Designing a nanobody against a RelE/ParE family toxin

This site on a type II toxin-antitoxin system RelE/ParE family toxin from Actinomycetes poses a mixed chemical problem. Hydrophobic side chains on helices and a neighboring strand lie among acidic and basic ones, so a binder has to cover the greasy surface while accommodating the charges and exposed backbone around it.

Target sequence: MSDQSYRIEVSGSAMRALSRLPEKMADAVLRFLDGPLTENPMRVTKPLGAELDSMRSGYVGIAYRVLVRIDEDKRVVQVMRIAHRADAYRPF

Starting nanobody sequence: EVQLVESGGGLVQAGGSLRLFCAASGFTISGVAMAWLRQAPGKRREWVALIFRSEQAIYADSVKDRFTISRDNAKNTVSLQMNSLKPEDTAIYFCARFDPDDDILWGQGTQVTVSS

Backbone model:
């Protein structure tokens, strides 16, 4: 069976958030996106509930979260939010 | 020595085009993620475009459909084709390498100035 890496899409709001992160955190987020998230998004994210029940959360260090939607059939991960944990789980 | 050197910047009229180049030495670009960022006077450095090891490209909304990031393995360079330039694109443009096993490597930057 061939390698089944996912395609990563990043929303405009998530891309703007990435631009505002401290340099070290931006690097950590990009490493997460280009590695674990691309390789096995279901393994490296946790499902969310309530108003966010279509989404999953990936952890980047202690303080940052990457919220995604995963389309298993198309093998696409949409990065919807990149934020500090204090703000990450607010409704869209 | 491991380094990135940007070139291709300059002064251009609004609506014009420029192509930036980032030459890598001391490592091969094919195995790492590469990016272009920019910093305008008085502003924070911001993401412009990213190219993953998989060759996926991601762009800031402000440059989407106008800028194209690409990789040339034969020349060991990354380029940024910038079309339909606007005064707001005026900034120092930096090339960067992201390697999971190493610190971020930055170039020195190349100035792009877009006049009205």
């Amino acid at each position: 069976m061939s390698d089944q890496s996912y395609r990563i899409e990043v929303s405009g709001s998530a891309m703007r958030a990435l631009s505002r992160l401290p340099e070290k955190m931006a690097d950590a987020v990009l490493r997460f996106l280009d590695g674990p998230l691309t390789e096995n998004p279901m393994r490296v994210t946790k499902p969310l509930g309530a108003e966010l029940d279509s989404m999953r959360s990936g952890y980047v260090g202690i303080a940052y979260r990457v919220l995604v939607r995963i389309d298993e059939d198309k093998r696409v991960v949409q990065v919807m939010r990149i934020a500090h944990r204090a703000d990450a789980y607010r409704p869209f | 020595e491991v380094q990135l050197v940007e070139s291709g910047g300059g002064l251009v009229q609004a609506g014009g085009s420029l192509r930036l180049f980032c030459a890598a030495s001391g490592f091969t670009i094919s195995g790492v993620a590469m990016a272009w960022l920019r910093q305008a006077p008085g502003k924070r450095r911001e993401w412009v475009a990213l190219i993953f090891r998989s060759e996926q490209a991601i762009y800031a909304d402000s440059v989407k459909d106008r800028f194209t990031i690409s990789r040339d393995n034969a020349k060991n360079t990354v380029s940024l084709q910038m079309n339909s330039l606007k005064p707001e694109d005026t900034a120092i443009y930096f090339c960067a390498r992201f390697d999971p096993d190493d610190d971020i490597l930055w170039g020195q930057g190349t100035q792009v100035t877009v006049s009205s």

Nothing here is measured in a lab: both the structures and the effects of mutations are computed predictions. Residues are numbered sequentially along each chain, not by an antibody scheme. All mutations are in the binder, and each variant is made from the running best, initially the starting nanobody, and compared with it.

The first variant is R53→Y + I58→Y + F98→H + I104→K. In CDR2, R53 forms a salt bridge with target D34, and I58 rests on target V10 and M15. In CDR3, F98 covers target L30, and I104 lies against target E23 and D27. As a result of these mutations, predicted affinity decreases. No reliable binding pose emerges, so the loss cannot be traced to one contact.

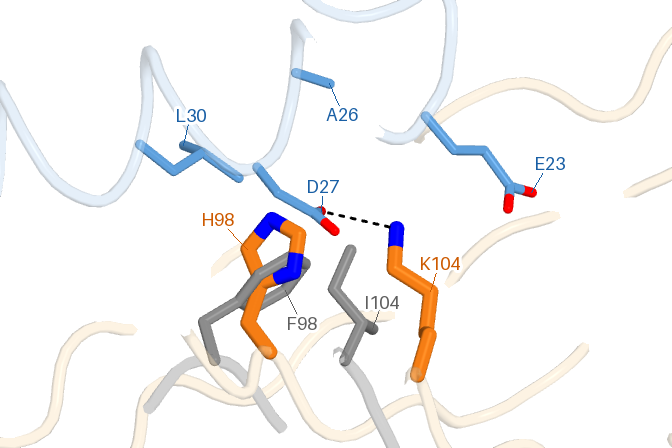
F98→H + I104→K near target E23, A26, D27 and L30, with old side chains gray, new ones orange and target residues blue. Only one of the repeated predictions is pictured each time, with dashes for its possible hydrogen bonds; the discussion ignores those that don't recur across predictions.

In A33→N + Q56→S + Y59→L + F98→R, A33 of CDR1 and Y59 of CDR2 start out grazing target D34 and M15, respectively. Q56 hydrogen-bonds to the backbone of target Y6 and I8, and F98 sits on target L30. Predicted binding is diminished in this mutant, and its pose is uncertain. Placing a charge against leucine may contribute.

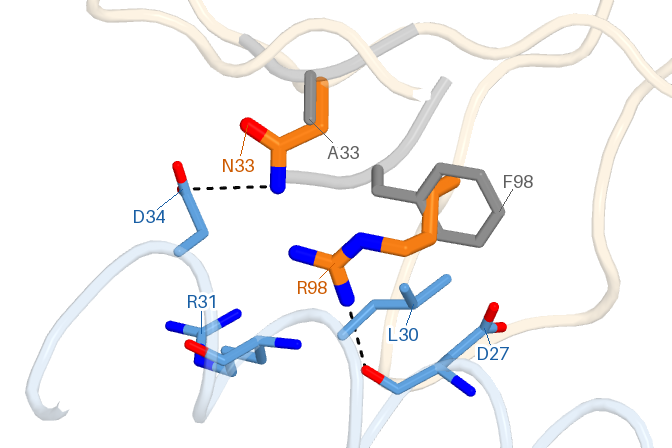
F98→R + A33→N near target D27, L30, R31 and D34.

S54→N + F98→I changes a CDR2 serine with no steady contact and the ring over target L30. What happens to predicted binding is that it goes up sharply, and this variant becomes the running best. I98 keeps the L30 contact, while N54 brushes target S5, Y6 and T38. Framework R44 and W47 gain packing against target R20 and A26, respectively, although binder D103 comes near the like-charged target D27. A smaller hydrophobe at 98 may let the binder settle closer, but neither mutation is tested alone.

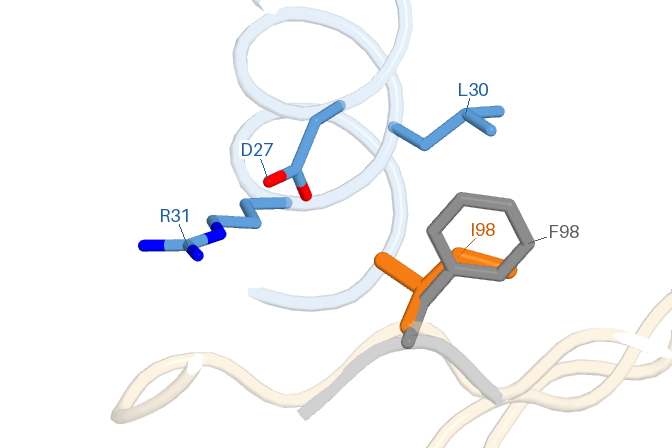
F98→I near target D27, L30 and R31.

Next comes R53→Y + Y59→M + D102→R + D103→Y. R53 holds target D34 through hydrogen bonds and a salt bridge, Y59 skims target M15, the D102 backbone bonds to target R31, and D103 is near target D27. Binding drops steeply, per the model, leaving no dependable pose. Losing the salt bridge and putting an arginine near target R31 are both plausible causes.

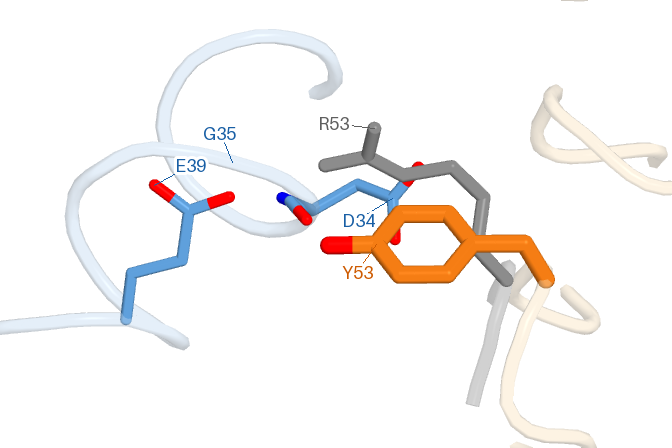
R53→Y near target D34, G35 and E39, with the variant laid onto the earlier design's pose.

F52→L replaces a CDR2 ring that lies against target I8, L33 and D34. With this mutation, predicted affinity holds, and the running best keeps F52. Leucine retains only the D34 contact, which suggests that the full reach of the ring is dispensable.

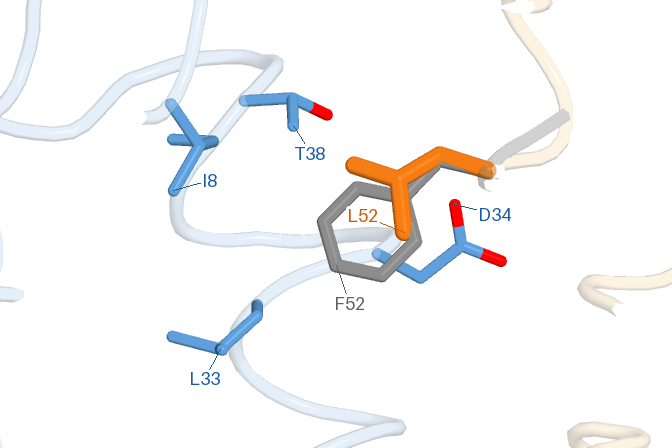
F52→L near target I8, L33, D34 and T38.

D103→P removes the CDR3 carboxylate beside target D27. Modelled binding is preserved in this mutant, which is not carried forward. Proline makes only glancing contact with target D27 and R31, so relieving the charge repulsion seems to bring little net benefit.

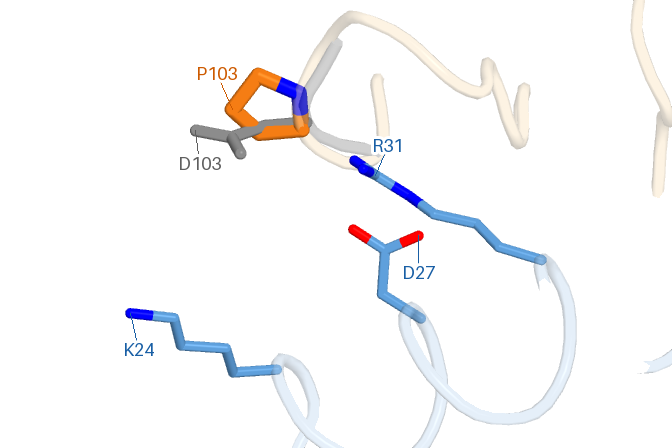
D103→P near target K24, D27 and R31.

R53→H + N54→T + Y59→V + D99→Y alters the salt bridge to target D34, the light contacts of N54 and Y59, and a CDR3 residue whose backbone bonds to target R31. Predicted binding goes down a long way. H53 still hydrogen-bonds to D34 but forms no salt bridge. Binder positions 99 and 102 both lose their backbone bonds to R31, and framework packing on target R20 and A26 disappears. These losses probably outweigh new packing against target E23 and D27.

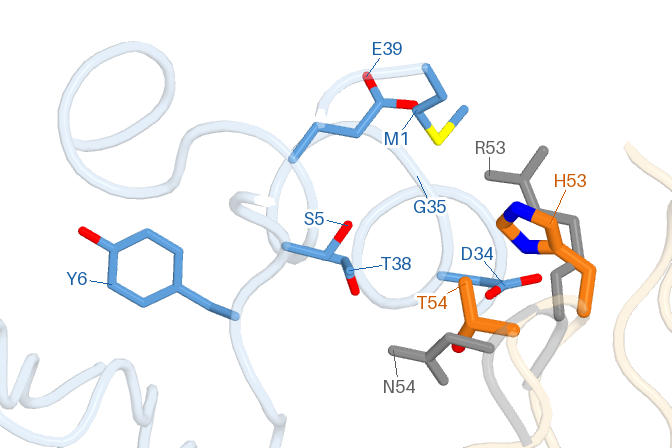
R53→H + N54→T near target M1, S5, Y6, D34, G35, T38 and E39.

P100→Q replaces a CDR3 proline whose backbone hydrogen-bonds to target R31. Binding rises, per the model, and Q100 joins the running best. Glutamine keeps that bond, adds one to the backbone of R31 and lies against that residue. The gain may come from these contacts, from freeing the loop of proline's rigid ring, or from both.

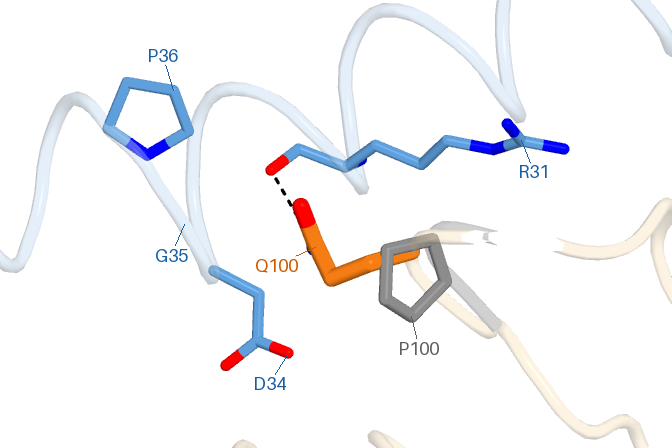
P100→Q near target R31, D34, G35 and P36.

F52→Y + D103→A changes the ring on target I8, L33 and D34, along with an aspartate that now forms a salt bridge with target R31 while remaining near D27. As a result, predicted affinity decreases greatly, and no clear pose is found. Since proline is tolerated at 103 in an earlier background, suspicion falls on a tyrosine hydroxyl entering a largely nonpolar spot, though the lost salt bridge could also matter.

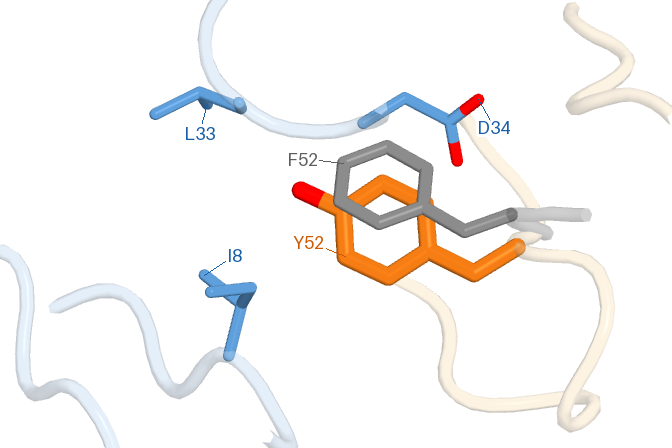
F52→Y near target I8, L33 and D34.

L50→R + F52→W + D99→R + D103→Y involves L50 of CDR2, which covers target M15 and L30, the nearby ring on target I8, L33 and D34, and two aspartates engaging target R31. Expected binding is greatly diminished in this mutant, which cannot be placed with confidence. Charge and bulk probably suit the hydrophobic patch poorly, and a more positive CDR3 may repel R31.

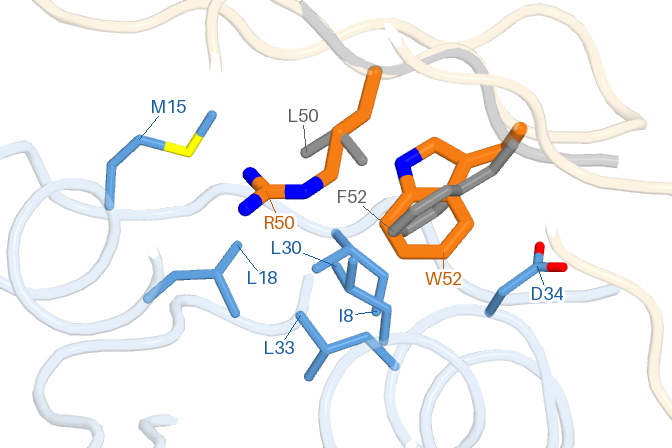
F52→W + L50→R near target I8, M15, L18, L30, L33 and D34, with the variant laid onto the earlier design's pose.

In G31→S + Q56→S + A57→I + D103→P, binder G31 and A57 begin without steady contacts. Q56 lies against target R7 and I8 and bonds to the I8 backbone, while D103 sits by target D27 and R31. Predicted binding goes up, and all four mutations enter the running best. S56 keeps the I8 bond, I57 grazes target I8, P103 grazes D27 and R31, and S31 has no steady partner. Binder N54 gains a bond to the backbone of target Y6 and F52 reaches target L30, while R53 loses a salt bridge to target E39. The short serine may let CDR2 fit the strand better, but its share is not isolated.

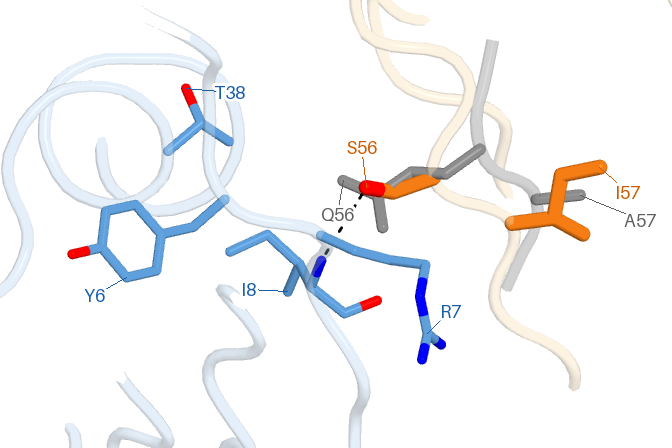
Q56→S + A57→I near target Y6, R7, I8 and T38.

Y59→P + I98→T changes a light contact with target M15 and the packing against target L30. Binding drops sharply, per the model. Both contacts survive, yet binder Q100 and D102 each lose a hydrogen bond to target R31, and W47 leaves target A26. Proline may distort the binder's strand, or polar threonine may sit poorly against leucine.

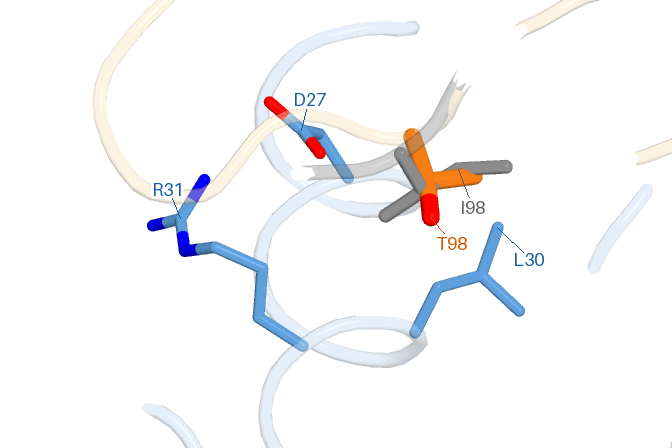
I98→T near target D27, L30 and R31.

D101→T + I104→L replaces CDR3 residues that respectively brush target R31 and rest on target D27. With these mutations, predicted affinity holds, and the running best is unchanged. L104 adds contact with target E23 and a backbone bond to D27, and I98 reaches R31, but the Q100 backbone loses its bond to that arginine. The gains and the loss may cancel.

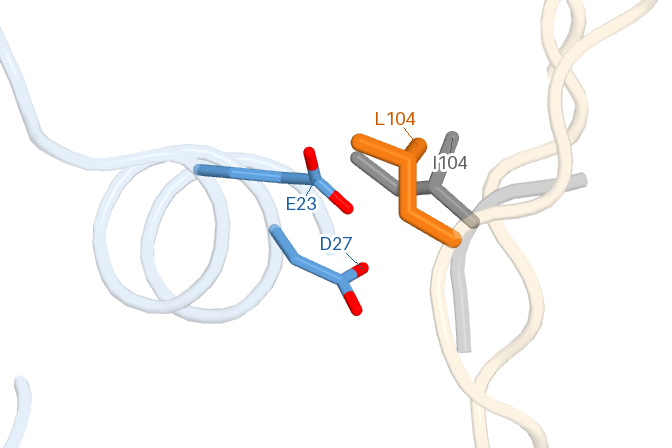
I104→L near target E23 and D27.

S56→M replaces the serine that nestles against target I8 and bonds to its backbone. Predicted binding is diminished in this mutant, so serine stays. Methionine leans on target R7 instead, the bond from N54 to target Y6 is lost, and binder A33 and F52 lose packing on target D34 and L30, respectively. Both glutamine and serine can donate a hydrogen bond to the strand, so methionine's inability to do so is a likelier cause than its length.

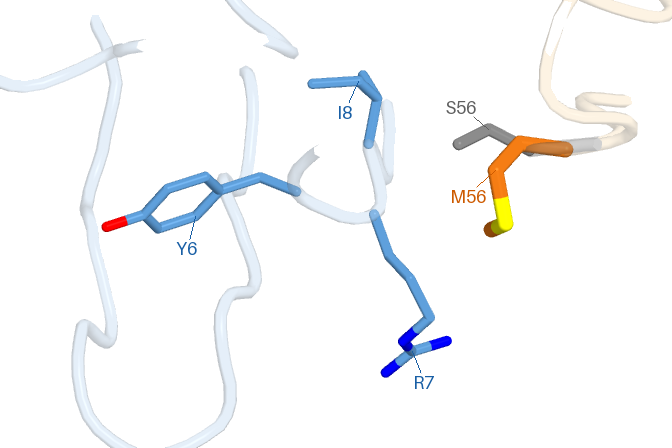
S56→M near target Y6, R7 and I8.

F52→L + Q100→E changes the ring now touching target I8, L30, L33 and D34, and the glutamine bonded to target R31. Modelled binding stays put, and neither mutation is kept. L52 retains I8 and D34, while E100 keeps only its own backbone bond to R31. Glutamine's extra contacts thus appear dispensable, perhaps because removing proline matters more or because glutamate's charge compensates.

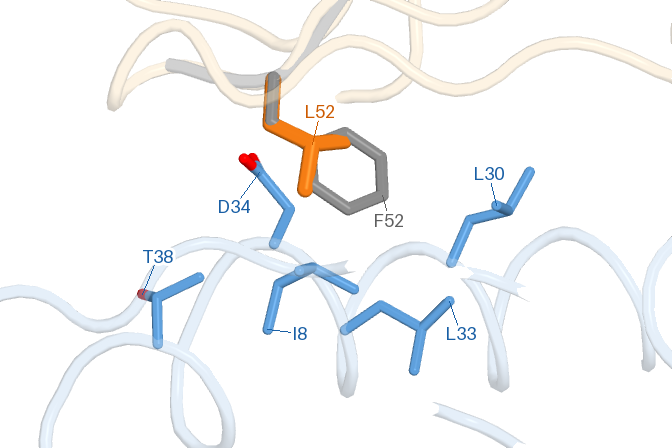
F52→L near target I8, L30, L33, D34 and T38.

I98→V shortens the side chain on target L30 by one carbon. Binding holds steady, per the model, and isoleucine is retained. Valine still reaches L30, suggesting that either branched hydrophobe is enough.

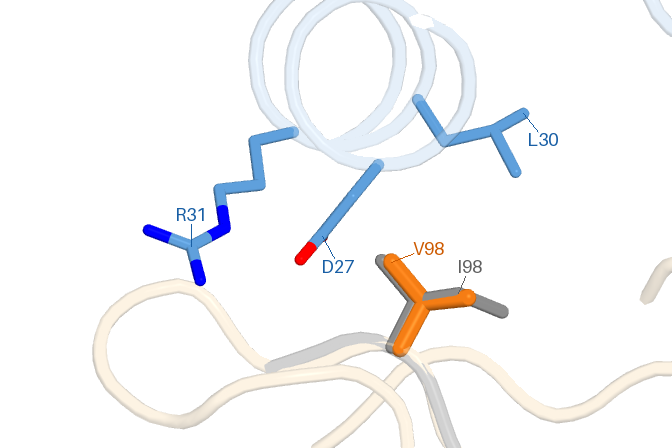
I98→V near target D27, L30 and R31.

The overall best design carries G31→S + S54→N + Q56→S + A57→I + F98→I + P100→Q + D103→P. It is predicted to bind far better than the start, with a confidently modelled interface.

Final sequence: EVQLVESGGGLVQAGGSLRLFCAASGFTISSVAMAWLRQAPGKRREWVALIFRNESIIYADSVKDRFTISRDNAKNTVSLQMNSLKPEDTAIYFCARIDQDDPILWGQGTQVTVSS

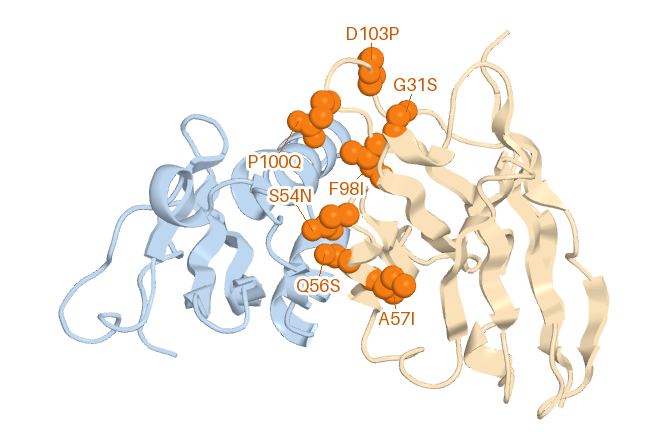
The whole final complex, with the target pale blue, the binder pale orange and side chains that differ from the start as orange spheres.

The predictions favor a nonpolar center, with binder W47, L50, F52, I58 and I98 covering target I8, V10, M15, L18, L30 and L33. Position 98 suits isoleucine or valine, and 52 suits phenylalanine or leucine. Around this center they favor arginine at 53 for target D34, hydrogen-bond donors at 54 and 56 for the backbone of target Y6 and I8, and a CDR3 whose backbone at 99, 100 and 102 engages target R31, with glutamine preferred to proline at 100. Framework R44, D61 and W106 complete the rim at target R20, R16 and E23, respectively, though none is varied.

The clearest thing to avoid, by these predictions, is losing the hydrogen-bond donor at 56. Replacing R53, enlarging the ring at 52, putting polar or charged groups at 50 or 98, adding positive charge to CDR3 and placing proline at 59 all accompany weaker predicted binding too, but only in combinations, so their individual costs remain uncertain.